# Fitting a nanobody to a plasmid stabilization protein

This site on a plasmid stabilization protein poses a mixed chemical problem. Its helices display oily side chains next to acidic ones, and a nearby strand offers backbone hydrogen bonds. A nanobody must cover the oily surface while finding partners for the polar groups it takes out of water. All structures and outcomes here are computed, not measured.

Target: MEKDRFNEKFVCLSQENLKAEILSIEKHIPLFKNDIKKIKDKNILLRILWVMFEIEDDYTKGAMKKSDLRGIRTYKFYIDTIYYRLAYYAVEDKKDISIVFLSIEKREDIYDKLKIYFSKKKTLLKEIKKYGL

Starting nanobody: QVQLQESGGGLVQAGGSLRLSCAASGITLSNNYVAWYRQTPGKQRERIAIILISGSTLYVDSVKGRFTISRDDAKNTMYLQMNSLIPEDTAVYYCNLKEREQSILKMFWGRGTQVTVSS

Folding the sequences together gives this model.
Amino acid sequence: MEKDRFNEKFVCLSQENLKAEILSIEKHIPLFKNDIKKIKDKNILLRILWVMFEIEDDYTKGAMKKSDLRGIRTYKFYIDTIYYRLAYYAVEDKKDISIVFLSIEKREDIYDKLKIYFSKKKTLLKEIKKYGL
Amino acid sequence: QVQLQESGGGLVQAGGSLRLSCAASGITLSNNYVAWYRQTPGKQRERIAIILISGSTLYVDSVKGRFTISRDDAKNTMYLQMNSLIPEDTAVYYCNLKEREQSILKMFWGRGTQVTVSS
């Protein structure tokens, strides 16, 4: 069981404020924004924020996908007893890193979810792969 | 050029206090994410405290209640007040700034300041 690395002793952050922090910390696509909007639990939102910090510190923590989603990484983590998967793309240019958060999902079908999404947005996927947005 | 310069590290006995400072030039702290990290030899650098855009502060459990991150935007300086120090707090401490609204993630790091807590 993974312990919460944050202590929320001070936290007056509302659900809305946590969502705003998550959506301001790094680049993301509309799919990720919609996924975050659906989450009501403040503990889940806080855990997601912390995981985003961990990915910023070391983007290689997520497993790289293969085939038509090659380059996309997913990082698996527990919240309570439920696995979540956070998908992102990282582009390294010299010493700078560009990270784009793509989706968060508790189902094992995040791969299929992304395939469907990008089948309708092929230009966006190409731009993410080239520039990181 | 952006520069972050830590100061205030040193040797202190267990139970003591230290205040670390990080002065920034070439970039303002306001509207950006600011954090303190620490690193012990052979281990990965660890983010231990952060000030969010909202102004709220978050800490890892090992320092909560003992350490306080703050910033003074007028002086363009961030701080880490470290109280009730224990030998396990011995590490190099780094200040960090992450630009909020960049197309490419940019993190700026200080050179680090050593904190040694003797028993």

Numbering runs sequentially along each chain, without an antibody scheme. Substitutions are in the binder, and each variant is compared with the parent, the best design so far.

## The CDR2 face and the CDR3 edge

Judge the S54T/L58A variant: does binding to the target drop?

Prediction: Yes, it drops. Binder T54 keeps serine's hydrogen bonds to target E21 and adds packing there, while A58 gives up leucine's contact with target L46 and meets F10 instead. The shortened side chain is a plausible cause, but the substitutions are not separated. The starting design remains the parent.

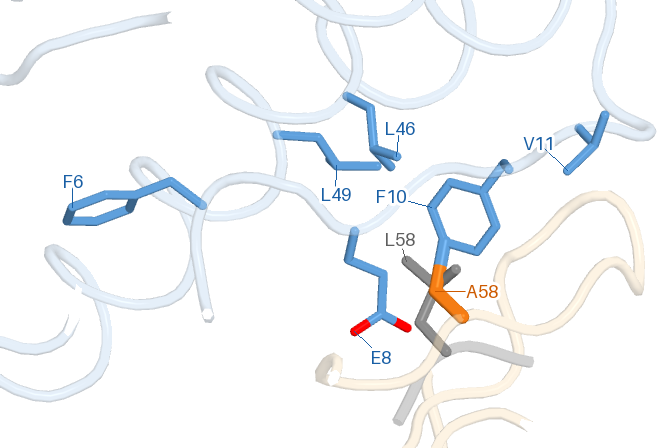
L58A near target F10, L46 and L49; close-ups show old side chains in gray, new ones in orange and target residues in blue. In every panel, a dashed line is a polar contact in that particular model; the text follows the consensus of the predictions, so the two can differ.

Does L58E/S103G improve binding to the target?

Prediction: No, it makes binding far worse, and no reliable complex emerges. In the parent, binder L58 rests on target L46, and the backbone of binder S103 hydrogen-bonds to target S98. A carboxylate against oily surface could be costly, as could glycine's flexibility in CDR3.

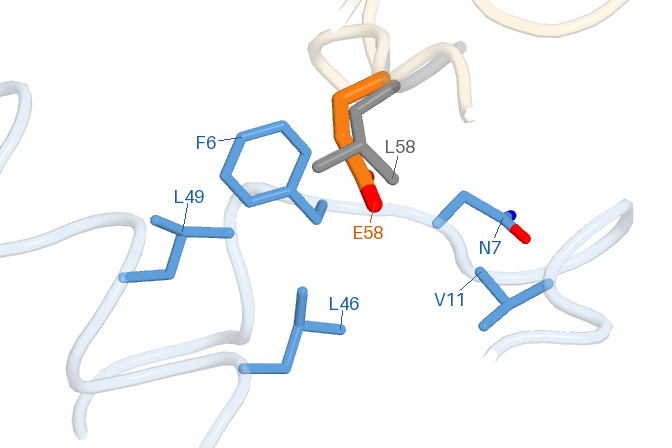
L58E near target V11, L46 and L49, with the variant laid onto the earlier design's pose.

Does the L58Y variant represent an improvement in binding?

Prediction: No, a large regression, again without a dependable binding geometry. Tyrosine's rigid ring and hydroxyl may not fit where binder L58 meets target L46.

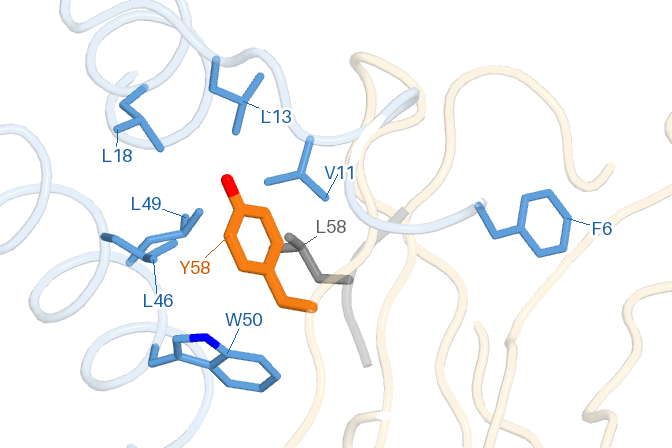
L58Y among target L13, L46, L49 and W50.

Rate L52N/L105T as positive, negative, or null for affinity.

Prediction: Strongly negative, most likely, and the complex cannot be modelled with confidence. Binder L52 normally covers target E21, L49 and F53. Binder L105 lies against target E26 and I97 and pairs its backbone with I97. Both replacements are smaller and more polar, so either could weaken the packing.

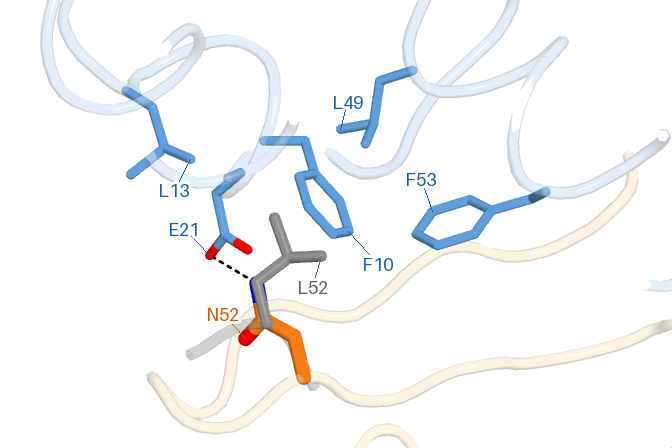
L52N near target E21, L49 and F53.

Does L52F/L58F cost us anything in binding?

Prediction: Yes, a great deal, with no trustworthy placement on the target. The parent's leucines touch target E21, L46, L49 and F53. Phenylalanine is just as oily, which suggests that bulk or shape is the trouble at one or both positions.

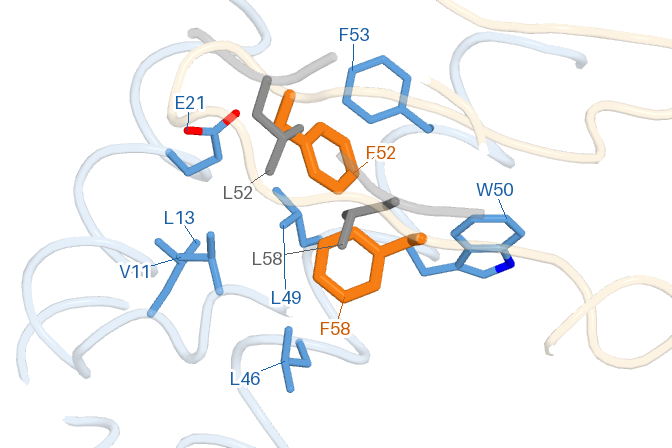
L52F/L58F beside target E21, L46, L49, W50 and F53.

Judge the L105E variant: does binding drop?

Prediction: Yes, it drops. Binder position 105 loses its packing and its backbone pairing with target I97, and now holds a negative charge near target E26 and E56. Binder M107 also leaves target E56. Repulsion and lost packing probably outweigh the contacts that binder Y33 and R47 gain.

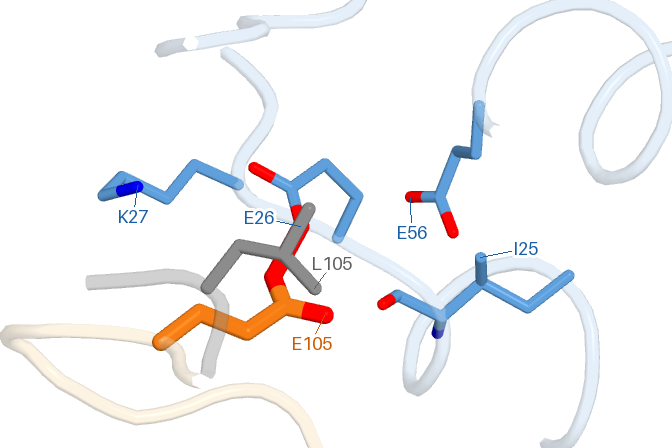
L105E near target E26, K27 and E56, with the old binder laid onto the new pose.

## Around target W50 and F53

Does I50P/L52I improve binding to the target?

Prediction: Yes. Binder P50 touches target W50 as well as F53, whereas isoleucine touched only F53. Binder I52 keeps target E21 but lets go of L49 and F53. Elsewhere, binder Y33 and R47 gain hydrogen bonds to the target backbone at S24 and F53, respectively, and binder M107 loses target E56. This variant alone cannot divide the credit. It becomes the parent.

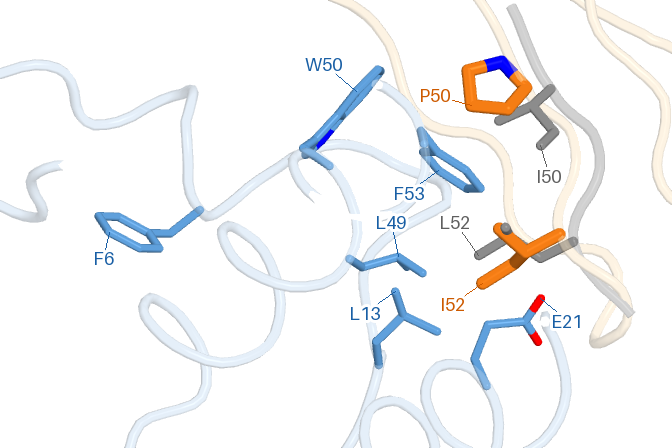
I50P/L52I near target E21, L49, W50 and F53.

Does the I52L variant represent an improvement in binding?

Prediction: Yes, an improvement. Binder L52 regains target L49 and F53 while keeping E21, probably because leucine branches farther from the backbone and reaches where isoleucine does not. The earlier gain therefore traces to I50P, whose compact ring seems to suit the target's aromatic pair. This variant, with P50 and L52, is the new parent.

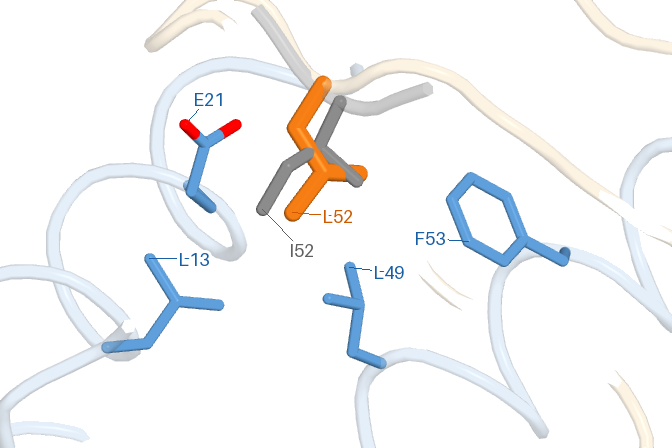
I52L beside target E21, L49 and F53.

Rate L58V as positive, negative, or null for affinity.

Prediction: Strongly negative, most likely. Binder L58 in this parent spans target L46 and W50; valine keeps W50 but trades L46 for F10. The binder shifts, pulling its P50 off target F53 and breaking the hydrogen bonds from its Y33 and K98 to the target backbone. Since tyrosine also fares poorly, the position appears to need leucine's particular size and shape.

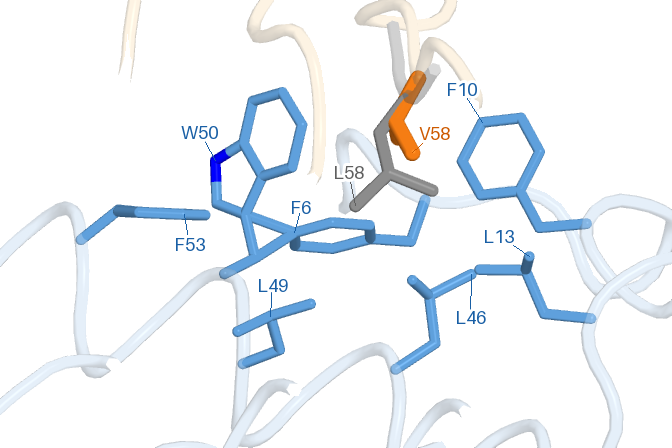
L58V among target F10, L46, W50 and F53.

## CDR1 and CDR3 along the polar rim

Does Y33Q cost us anything in binding?

Prediction: Yes, binding weakens. Binder Y33 leans on target I25 and hydrogen-bonds to the S24 side chain and the backbone of S24 and I25. Glutamine only grazes target I25, F53 and E56, and binder S103 loses its bond to target K27. The ring probably both packs and holds the hydroxyl in place, which a flexible amide cannot copy.

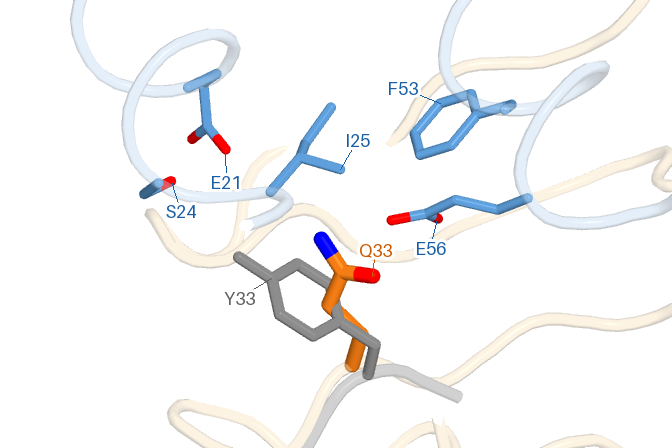
Y33Q near target S24, I25, F53 and E56.

Judge the R100Y variant: does binding drop?

Prediction: Yes, it drops. Binder R100 has no lasting contact, while tyrosine settles on target I25 and E26. The binder moves, however. Its K98 gains a salt bridge to target D57, but its Y33 loses the hydrogen bonds to target S24, and K98 the one to the target I25 backbone. The new contacts apparently displace more valuable ones.

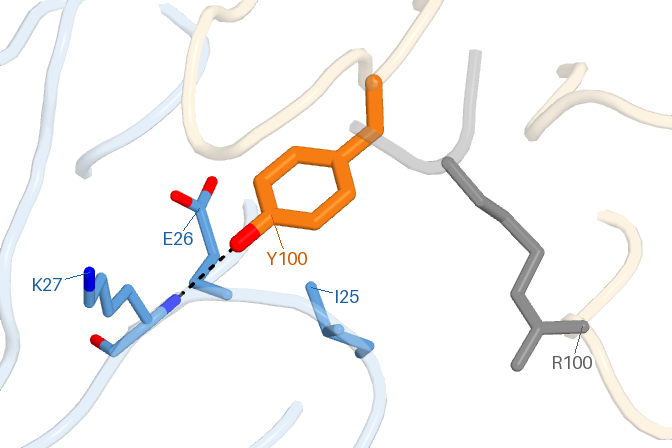
R100Y beside target I25, E26 and K27.

Does S56G/L105F improve binding to the target?

Prediction: No, it makes binding worse. Binder S56 touches target L13, and binder L105 packs against target E56 and I97 while pairing with the I97 backbone. Neither replacement holds a stable contact. The binder repositions, and a new salt bridge from its R47 to target E56 does not appear to compensate. Either substitution could be responsible.

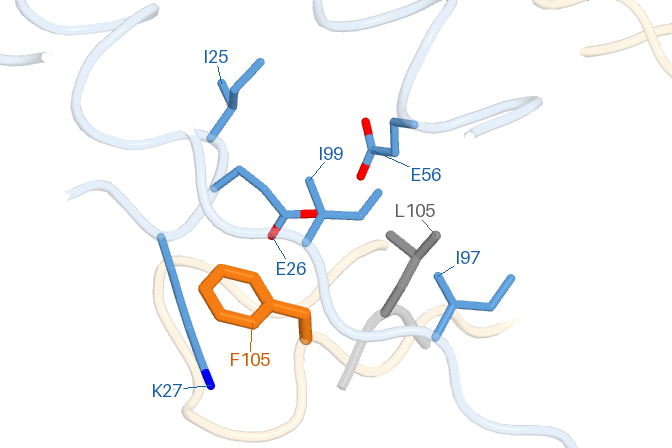
L105F near target E26, E56, I97 and I99.

Does the L29F variant represent an improvement in binding?

Prediction: No; binding is about the same. Neither leucine nor phenylalanine at this CDR1 position engages the target steadily, so the larger ring has little chance to matter. The parent is kept.

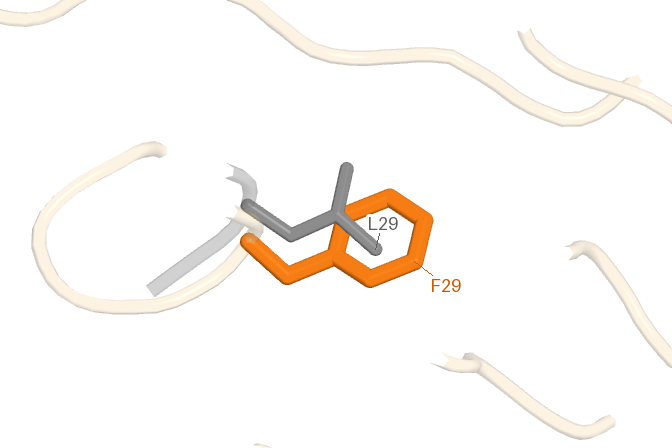
L29F, with no target residue close enough to draw.

Rate L105F alone as positive, negative, or null for affinity.

Prediction: Negative, most likely. Binder F105 lies against target E26 and E56 but loses leucine's packing and backbone pairing with target I97. The binder again shifts, with its R47 bridging to target E56. The ring seems too bulky to let CDR3 sit against the strand, and it lowers predicted binding even without S56G.

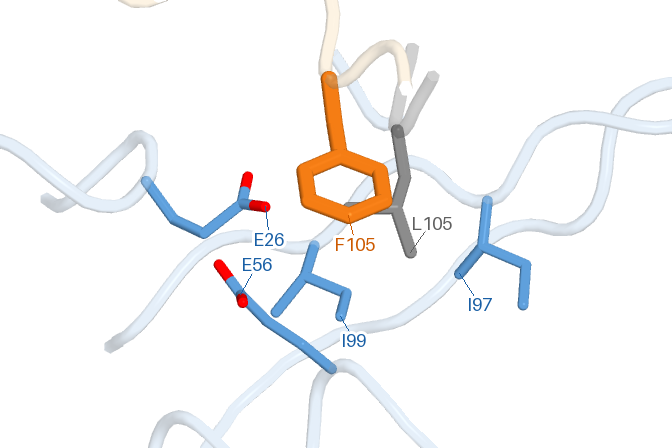
L105F near target E26, E56, I97 and I99.

Does Y33Q/K106R cost us anything in binding?

Prediction: Yes, binding weakens. Binder R106 forms a salt bridge with target D96, where lysine had no firm partner. Binder Q33, though, replaces tyrosine's contacts at target S24 and I25 with packing on F53. As the complex rearranges, binder P50 leaves target F53, and binder K98 loses its bonds to target I25 and E56. The result agrees with Y33Q alone.

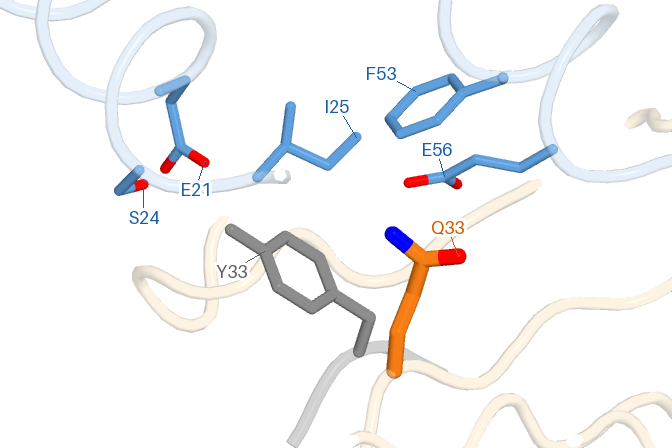
Y33Q near target S24, I25, F53 and E56.

Judge the K106R variant: does binding drop?

Prediction: No, it holds roughly steady. With binder Y33 in place, R106 makes no persistent contact, just like lysine. Its salt bridge to target D96 therefore seems to belong to the rearranged complex. The parent stays.

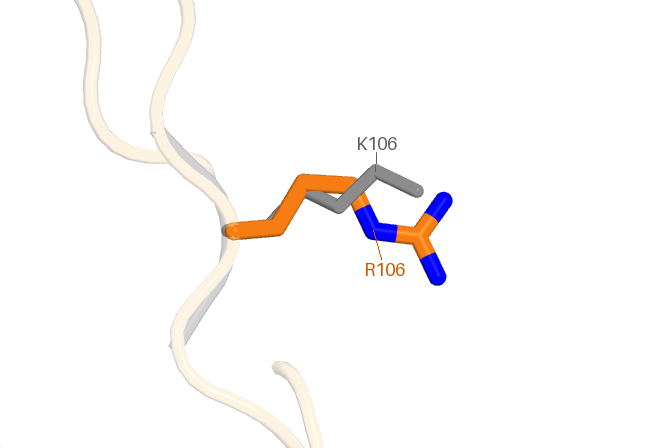
K106R, with no target residue near enough to draw.

Does K98R/S103G improve binding to the target?

Prediction: No, it makes binding far worse. Binder R98 keeps lysine's salt bridge to target E56 and adds D57, but its hydrogen bond moves from the target backbone at I25 to that at F53. Binder G103 retains the backbone bond to target K27 and loses the one to S98. The binder shifts, and its P50 leaves target F53. Extra salt bridges apparently cannot offset the disturbed fit, though neither substitution is tested alone.

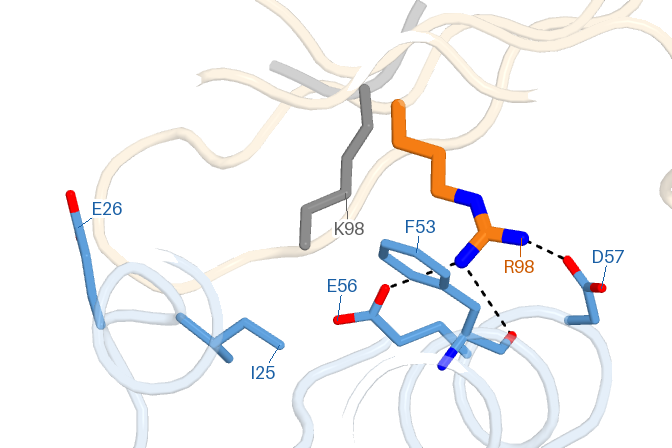
K98R near target I25, F53, E56 and D57.

## The whole interface

The best design differs from the start only by I50P. It is predicted to bind far better, with a confidently modelled interface.

Final nanobody: QVQLQESGGGLVQAGGSLRLSCAASGITLSNNYVAWYRQTPGKQRERIAPILISGSTLYVDSVKGRFTISRDDAKNTMYLQMNSLIPEDTAVYYCNLKEREQSILKMFWGRGTQVTVSS

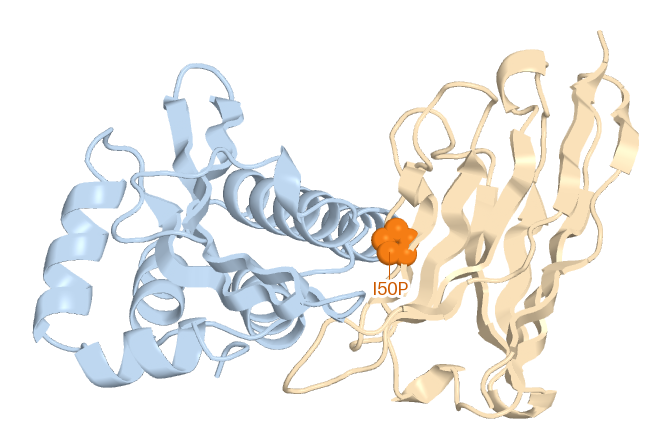
The final complex, with the target in pale blue, the binder in pale orange and the side chain that differs from the start as orange spheres.

The predictions favor a closely fitted nonpolar face: binder P50 against target W50 and F53, binder L52 over target L49 and F53, and binder L58 on target L46 and W50. At the rim they favor binder Y33, packing and hydrogen-bonding at target S24 and I25, and binder L105, pairing with the target strand at I97. The best model also sets binder K98 and R47 against the acidic target E56 and D57, and binder S54 against target E21.

They disfavor shortening or enlarging binder L58, isoleucine at 52, glutamine at 33, and acid or aromatic bulk at 105. Binder positions 29 and 106 tolerate the similar residues tried, without gain. Above all, the predictions favor preserving the fit over adding a contact or salt bridge that moves the binder.